# Designing a minibinder for a helix-turn-helix domain: worked problems

The target is the HVO-0163 N-terminal HTH domain-containing protein, a helix-turn-helix protein; the sequence below may be only one of its domains. No laboratory test stands behind what follows: the structures, and every effect on binding, are predicted by a model.

Target sequence: MAESLLTSRERVLALVTSQPGLHLRELPRRLGLSLRSVRYHLEGLEESDRVTPHRSGRFARWFAAGAFSTEDRTLISALRVRGQRAILSELLREGPMRFASLEKATGLSSATLVQYLHRLSSDALIEAAEDRRYRLRDPSAIDLRLSLYRERFPDLLADAARQIFDEK

The site on the target is rich in positive charge. Arg25, Arg29, Arg80, Arg82 and Arg119 lie on helices, Arg55 and Arg61 on strands, and Arg58 in a loop. Among them sit the acidic Glu26, the aromatic Phe59 and Tyr116, and a less charged patch around Val81, Ala111 and Thr112.

The binder is a minibinder of 75 residues with three helices. This is the first incumbent, the design that each trial must beat.

Starting binder sequence: SRRRRRAMNADDEEVLADLESLAAEAEDMDPDDLLELMDQIENLLDATGGEDPRAIDLFNRVERTYDRAVARAAR

This is the structural model for those sequences.
């Protein structure tokens, strides 16, 4: 395997580079390394400016340094969470939507939808609109970025690709 | 993040109640959504000094659910 030609640290960097925004907990399984070992390598890579965390509490999502803007890291992180990806997809397709419409369209429970709308708003990806609707803050920028990500990172949008791209 | 202990305030109690409600549906969640829930519980633990036994128990229960979900997907 190509992995037998790389050090563990090089394998961590290669995975983070090819699959941006993977959660810390996902890395050990994909690499066959312990969580302690992965943390050790990420710390070294961060200290040498090769990777950058996008922090959501203590369990960050990881990116190659210099490859993405803060806005890209925020969007990619949201797209990695199935329910958040579903909300963003519906808002991109349908425009501004009320809570009940999002609940029906995404199939998320009310509790999950409340939490994800709060997170997406805090991340400046969505905002309140008139008549108690939510909308994407910058739909054109998101649409452009999704098109670029689909080409370069095909696994990033796997569950949502049909809705975002096939219906446009 | 803060290391010092602080008591749960009313806002923290509301957050914990919301997370408990979400966790009641954990067995039906995709692994990606379970990771997000674990992150939210860890944020509460970090904000409240990491010692609230209800939040610790909740994290551990969701983590076990996540481990099972990942194991099923690997089969």
């Amino acid at each position: 395997m190509a992995e037998s030609l790389l050090t563990s640290r090089e394998r961590v960097l290669a995975l983070v580079t090819s699959q941006p925004g993977l959660h810390l907990r996902e890395l050990p399984r994909r690499l066959g390394l312990s969580l302690r070992s992965v943390r050790y390598h990420l710390e070294g890579l961060e200290e040498s400016d090769r990777v950058t965390p996008h922090r959501s509490g203590r369990f960050a999502r990881w990116f190659a340094a210099g490859a993405f803007s803060t806005e890209d890291r925020t969007l990619i992180s949201a797209l990695r969470v199935r329910g958040q990806r579903a909300i963003l997809s519906e808002l991109l397709r349908e425009g501004p939507m009320r809570f009940a419409s999002l609940e029906k369209a995404t199939g998320l429970s009310s509790a999950t939808l409340v939490q994800y709308l709060h997170r997406l708003s805090s991340d400046a990806l969505i905002e309140a609109a008139e008549d108690r609707r939510y909308r994407l803050r910058d739909p054109s920028a998101i649409d452009l970025r999704l098109s670029l990500y689909r080409e370069r990172f095909p696994d990033l949008l796997a569950d949502a690709a049909r809705q975002i791209f096939d219906e446009k | 993040s803060r290391r010092r202990r602080r008591a749960m305030n009313a806002d923290d109690e509301e957050v914990l109640a919301d997370l408990e409600s979400l966790a009641a549906e954990a067995e039906d969640m995709d692994p990606d959504d379970l990771l997000e829930l674990m992150d939210q519980i860890e944020n509460l633990l970090d904000a409240t000094g990491g010692e609230d036994p209800r939040a610790i128990d909740l994290f551990n229960r969701v983590e076990r659910t996540y481990d099972r979900a990942v194991a099923r997907a690997a089969r």

In its modelled complex, helix 2 does most of the work. Binder Asp33 pairs with target Arg82, Glu36 with Arg119 and Glu42 with Arg58, while Leu35 rests on His23, Arg25 and Glu26. Helix 1 adds Leu22 against Ala111, Thr112 and Gln115, and helix 3 adds Glu63, paired with Arg25.

1. Problem: Binder Asn43, on helix 2, only comes near target Gly57 and Arg58. What does N43T do? Solution: Predicted binding is essentially unchanged, and the incumbent stays. Thr43 makes no lasting contact with the target. Probably one small, uncharged polar residue simply replaces another.

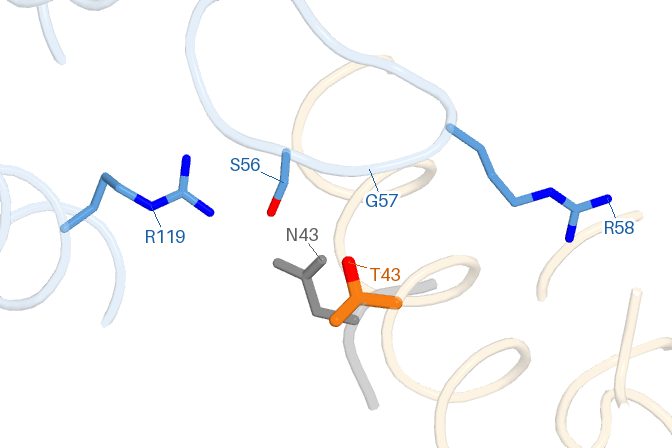
Close-up of N43T, old side chain gray and new one orange, with target Ser56, Gly57, Arg58 and Arg119 in blue. The close-ups each come from a single predicted structure, whose polar contacts are dashed; the description keeps to bonds found in a majority of the models.

2. Problem: Binder Leu35, in the middle of helix 2, lies against target His23, Arg25 and Glu26. How does L35V, which trims the side chain, fare? Solution: Predicted affinity decreases sharply, so the mutation is dropped. The model no longer places the complex with confidence, which leaves no new contacts to read. Valine may be too short to fill the space leucine occupies.

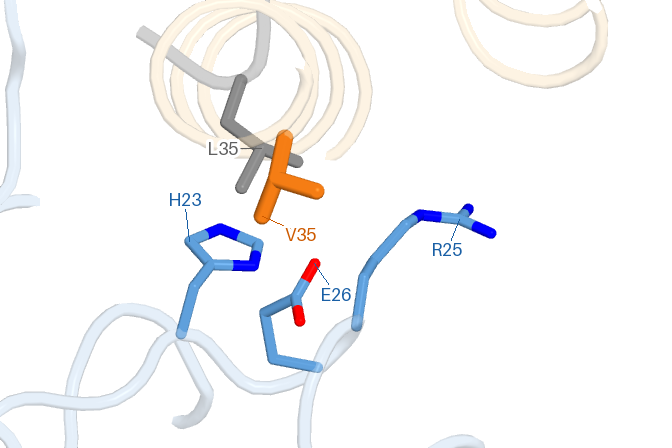
Close-up of L35V with target His23, Arg25 and Glu26.

3. Problem: Binder Met38, on helix 2, makes only slight contact with target Arg25. What follows from M38N, which swaps a greasy side chain for a polar one? Solution: Predicted binding is weaker, and the incumbent stays. Asn38 grazes target Phe59 instead. Elsewhere, binder Asn43 gains a hydrogen bond to the backbone of Ser56, and Tyr66 one to Glu26. These gains do not explain the loss.

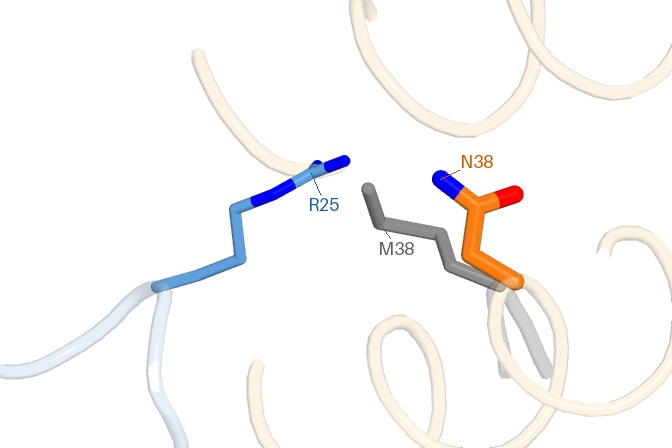
Close-up of M38N with target Arg25.

4. Problem: Position 43 again, where Asn43 lies close to target Gly57 and Arg58. What does N43M, a longer and hydrophobic choice, do? Solution: The prediction turns much weaker, and the mutation is not kept. The model finds no dependable placement for the complex. A likely factor is that methionine offers nothing polar or charged to a neighborhood of arginines.

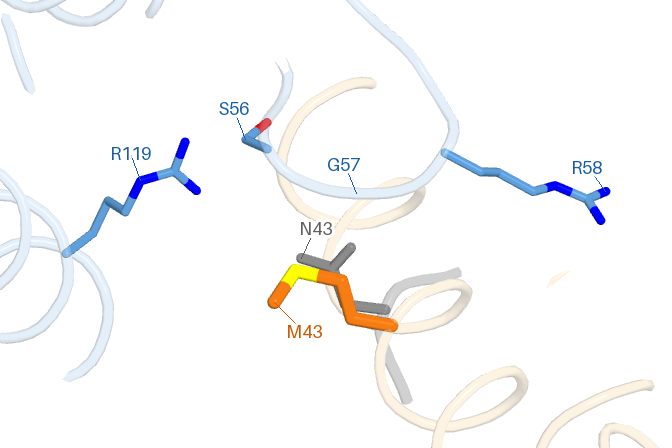
Close-up of N43M with target Ser56, Gly57, Arg58 and Arg119.

5. Problem: Two mutations on helix 2 arrive together, D33N and L35I. Binder Asp33 has a salt bridge with target Arg82 and hydrogen bonds to Tyr116 and the backbone of Gly83; Leu35 covers His23, Arg25 and Glu26. What does the pair do? Solution: Predicted affinity drops by a large margin, and the incumbent stays. Again the model gives no trustworthy arrangement. Asparagine lacks the charge that pairs with Arg82, which may contribute, but the two effects cannot be separated.

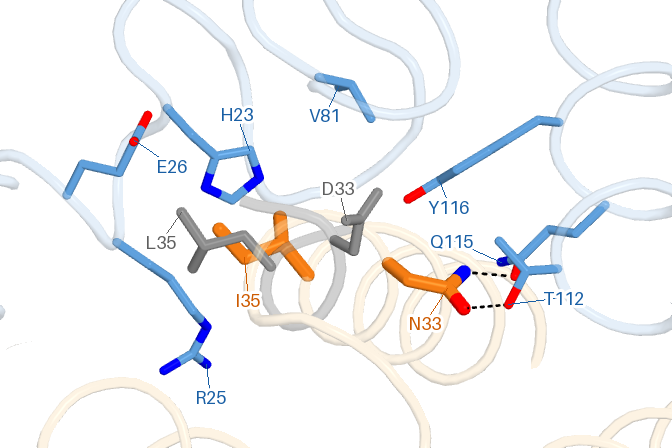
Close-up of D33N and L35I with target His23, Arg25, Glu26, Val81, Thr112, Gln115 and Tyr116.

6. Problem: Binder Asp39, on helix 2, hydrogen-bonds to target His23 and rests against it. What does D39E, with the same charge on a longer side chain, change? Solution: Predicted binding is weaker, so Asp39 remains. Glu39 leaves His23, forms a salt bridge with Arg55 and lies on Phe59, where binder Met38 joins it. The extra length probably costs the histidine contact, and the new charge pair does not make up for it.

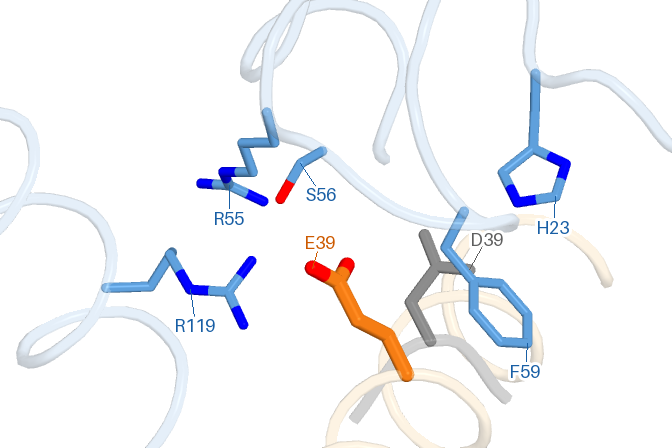
Close-up of D39E with target His23, Arg55, Ser56, Phe59 and Arg119.

7. Problem: Asn43 still has only its loose approach to target Gly57 and Arg58. What does N43E, which introduces a negative charge, do? Solution: Predicted affinity increases greatly, and N43E joins the incumbent. Glu43 forms a salt bridge with Arg119, and binder Gln40 now lies against the same arginine. Opposite charges are the likely reason, since neither neutral replacement at this position brought a gain.

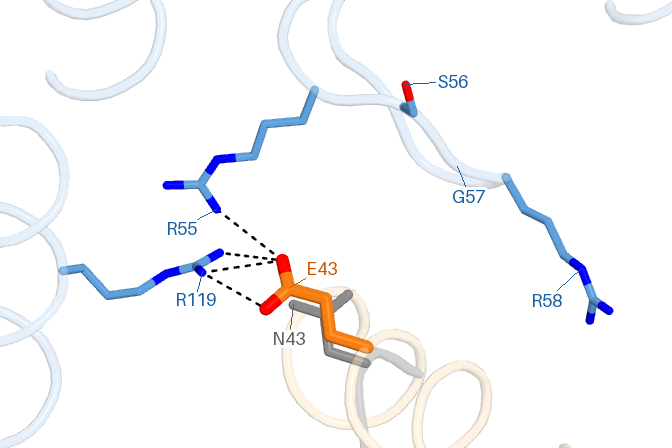
Close-up of N43E with target Arg55, Ser56, Gly57, Arg58 and Arg119.

8. Problem: Two helix 1 mutations come together, D18N and L22V. Binder Asp18 has no lasting contact; Leu22 packs against target Ala111, Thr112 and Gln115. What is their joint effect? Solution: Predicted binding is stronger, and both mutations are carried forward. Asn18 hydrogen-bonds to Gln115 and to the backbone of Ala111. Val22 keeps Ala111 and Thr112 but gives up Gln115, which binder Leu19 now covers. Glu36 gains a hydrogen bond to Gln84, while Glu25 loses one to Thr112 and Gln40 leaves Arg119. The new polar contacts of Asn18 may help, though the trial does not isolate them from L22V.

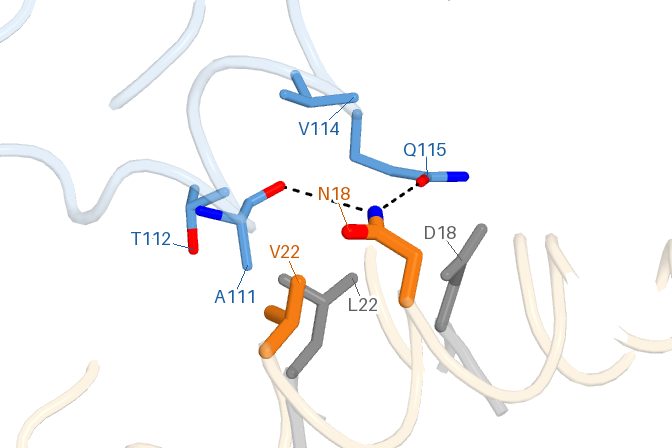
Close-up of D18N and L22V with target Ala111, Thr112, Val114 and Gln115.

9. Problem: S21D on helix 1 is paired with D46N on helix 2. Binder Ser21 lightly touches target Ala111, and Asp46 has a salt bridge with Arg58. What happens? Solution: Predicted affinity holds level, and the incumbent stays. Asp21 keeps the same light touch, Asn46 loses its salt bridge, and binder Tyr66 settles on Arg25. The lost pair may be partly redundant, because binder Glu42 also pairs with Arg58, but S21D could be masking a cost.

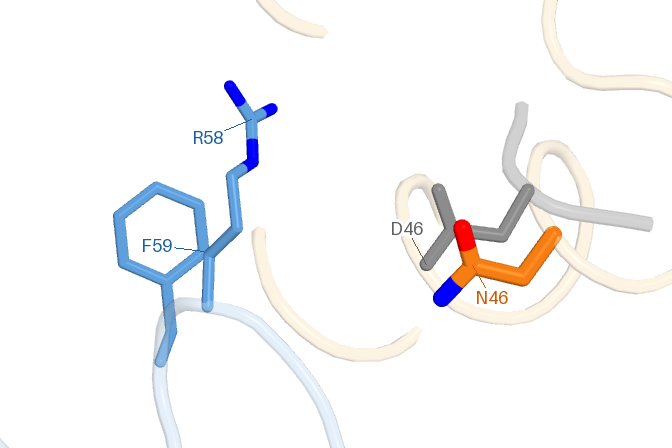
Close-up of D46N with target Arg58 and Phe59.

10. Problem: V22L and E43F are tried together. Binder Val22 covers target Ala111 and Thr112, and Glu43 holds its salt bridge with Arg119. What is the result? Solution: Predicted binding is far weaker, and neither mutation is kept. Leu22 regains Gln115, but Phe43 has no lasting contact. Asn18 loses its hydrogen bond to the backbone of Ala111, and Leu19 leaves Gln115. Losing the charge that faces Arg119 is a plausible cause, though V22L is not ruled out.

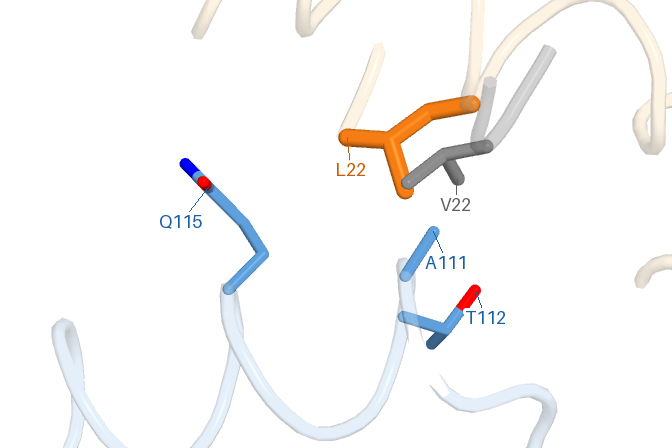
Close-up of V22L with target Ala111, Thr112 and Gln115.

11. Problem: Binder Asp30, in the loop before helix 2, lies against target Arg82. What does D30S, smaller and uncharged, do? Solution: The prediction hardly moves, and the incumbent stays. Ser30 keeps only a faint contact with Arg82, which suggests that the aspartate's contact carries little weight.

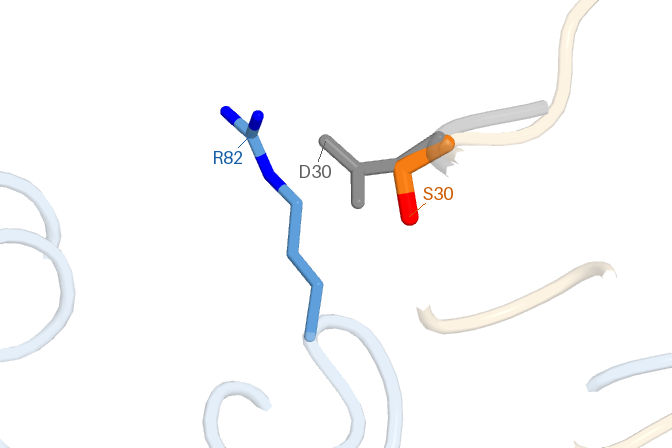
Close-up of D30S with target Arg82.

12. Problem: Four mutations arrive at once: E25D on helix 1, and L35A, D39E and D46E on helix 2. Binder Glu25 is near target Ser109, Leu35 covers His23, Arg25 and Glu26, Asp39 bonds to His23 and also touches Phe59, and Asp46 pairs with Arg58. What is the sum? Solution: Predicted affinity decreases, and all four are dropped. Asp25 gains a hydrogen bond to Ser109, and Glu39 pairs with Arg55. Binder Asp30 and Asp32 form salt bridges with Arg82 and Arg61, yet Ala35 retains only His23, Glu46 loses Arg58, and Val70 leaves Arg29. Alanine's small size may cost contact at position 35, but no single mutation can be blamed.

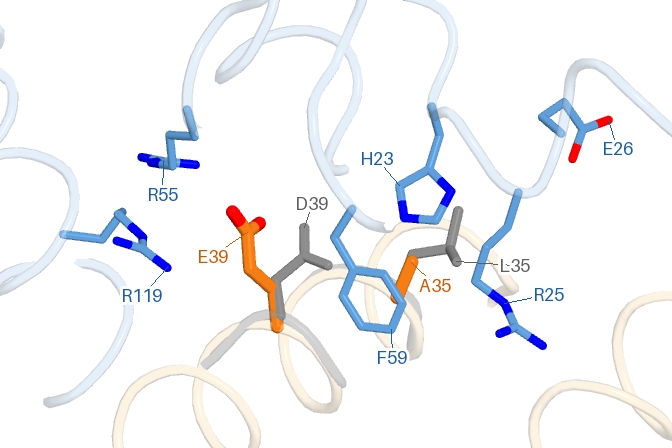
Close-up of L35A and D39E with target His23, Arg25, Glu26, Arg55, Phe59 and Arg119.

13. Problem: L35W and E36R sit side by side on helix 2. Binder Leu35 has its usual three neighbors; Glu36 touches target Val81 and Tyr116, hydrogen-bonds to Gln84 and pairs with Arg119. What do the two do? Solution: Predicted binding is much weaker, and the incumbent stays. The model cannot settle the complex. Arg36 would bring positive charge to a positive region, a likely problem, but the bulk of Trp35 may matter as well.

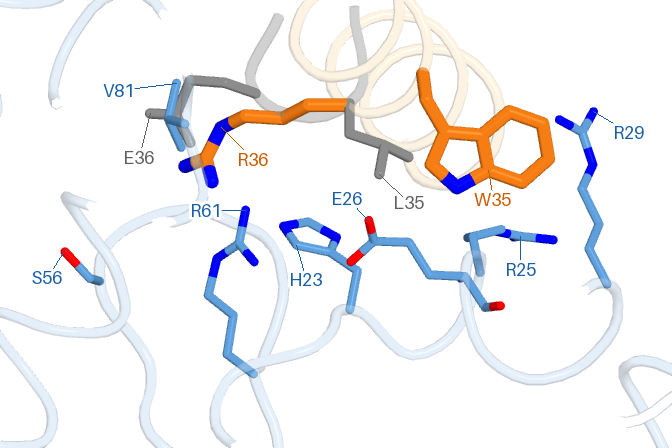
Close-up of L35W and E36R with target His23, Arg25, Glu26, Arg29, Ser56, Arg61 and Val81.

14. Problem: Binder Asp33 still pairs with target Arg82 and hydrogen-bonds to Tyr116 and the backbone of Gly83. What does D33Y, tested alone, do? Solution: Predicted affinity falls steeply, and Asp33 stays. No reliable placement results. Tyrosine is bulkier and lacks the negative charge that suits Arg82, so either difference could be responsible.

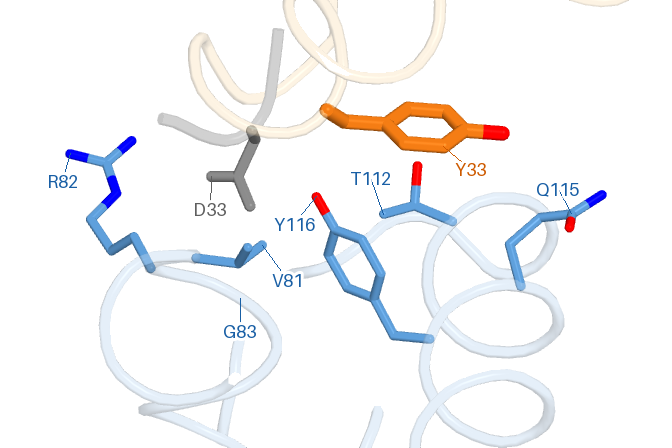
Close-up of D33Y with target Val81, Arg82, Gly83, Thr112, Gln115 and Tyr116.

15. Problem: Four mutations come together: D30H in the loop, E36F and L37F on helix 2, and R54K on helix 3. Binder Asp30 lies on target Arg82, and Glu36 touches Val81 and Tyr116, bonds to Gln84 and pairs with Arg119. Leu37 and Arg54 have no lasting contact. What is the outcome? Solution: Predicted binding is stronger, and all four enter the incumbent. Phe36 spreads over Val81, Gln84, Gln115, Tyr116 and Arg119; Phe37 covers Thr112, Gln115 and Tyr116. His30 hydrogen-bonds to Arg82, Glu43 gains a hydrogen bond to Ser56, and Lys54 touches nothing. Asp33 trades its salt bridge with Arg82 for a hydrogen bond to that residue's backbone. The broad aromatic contacts probably help, but the shares are unknown.

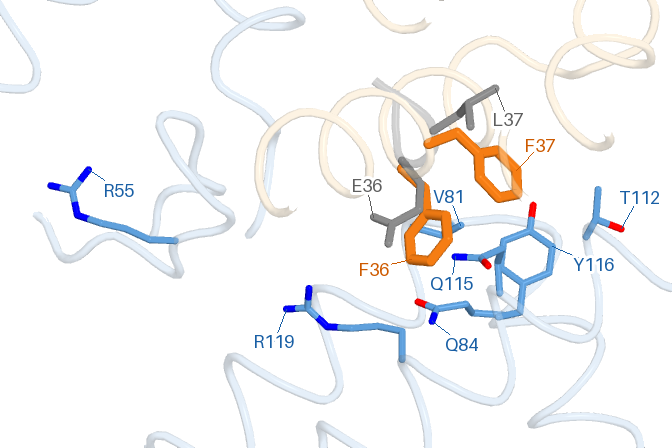
Close-up of E36F and L37F with target Arg55, Val81, Gln84, Thr112, Gln115, Tyr116 and Arg119.

16. Problem: D67E and A71E both fall on helix 3. Binder Asp67 has a salt bridge with target Arg25; Ala71 has no lasting contact. What do they do? Solution: Predicted affinity stays about where it was, and the incumbent is kept. Glu67 preserves the salt bridge, and Glu71 only skims Arg29. Keeping the same charge at position 67 probably explains much of the tie.

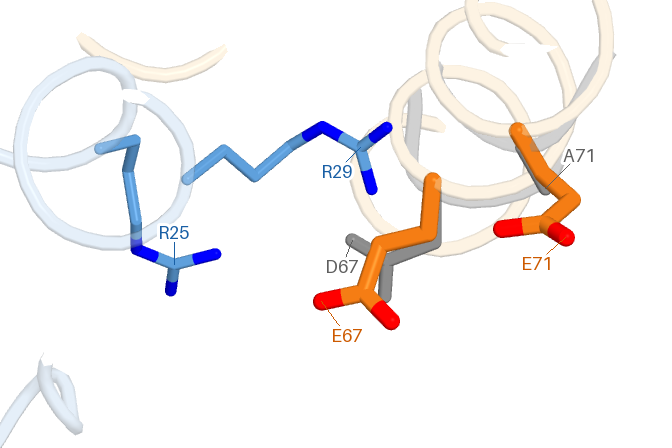
Close-up of D67E and A71E with target Arg25 and Arg29.

17. Problem: Binder Glu51, in the loop between helices 2 and 3, has no lasting contact with the target. Does E51V matter? Solution: Predicted binding shows no real change, and the mutation is not adopted. Val51 also touches nothing, though binder Glu42 now reaches Gly57. The position probably lies too far from the target to count for much.

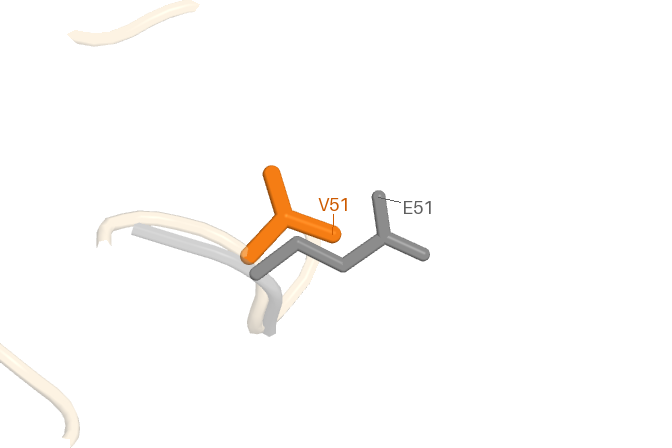
Close-up of E51V, with no target residue close enough to be drawn.

The overall best is the incumbent from trial 15. It carries D18N, L22V, D30H, E36F, L37F, N43E and R54K, and its predicted affinity is far higher than the starting design's.

Final binder sequence: SRRRRRAMNADDEEVLANLESVAAEAEDMHPDDLLFFMDQIEELLDATGGEDPKAIDLFNRVERTYDRAVARAAR

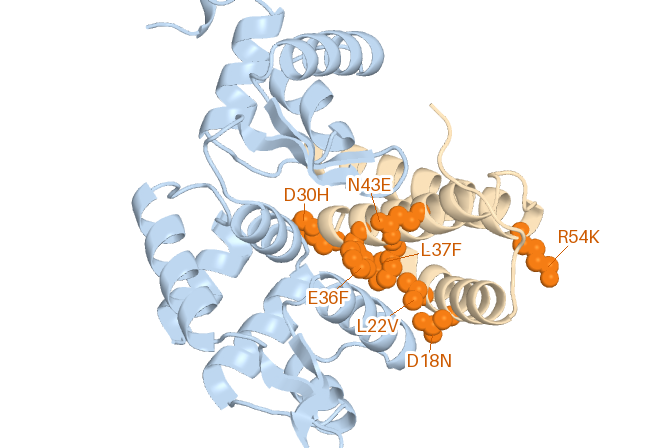
The whole final complex, target pale blue and binder pale orange, with the side chains that differ from the start shown as orange spheres.

What does this target want from a binder? The predictions favor a helix 2 that matches the site's arginines with acids and its less charged patch with hydrophobic surface. Position 43 wants glutamate, facing Arg119; threonine gains nothing there, and methionine is much worse. Position 33 wants aspartate, and position 39 prefers aspartate to the longer glutamate. Position 35 favors leucine: valine alone is much worse, and isoleucine, alanine and tryptophan appear only in losing combinations.

Phenylalanine at 36 and 37 suits the surface around Val81, Gln115 and Tyr116, and asparagine at 18 with valine at 22 suits the region near Ala111. Both lessons rest on combined mutations, so their individual worth is open. On helix 3, acids at 63 and 67 answer Arg25. Positions 30 and 51 tolerate the single changes tried.

The predictions advise against removing the acids at 33 and 43, and probably against adding positive charge at 36. Binder Asp32 remains close to target Glu26, an unfavorable pairing of like charges that no trial changes directly.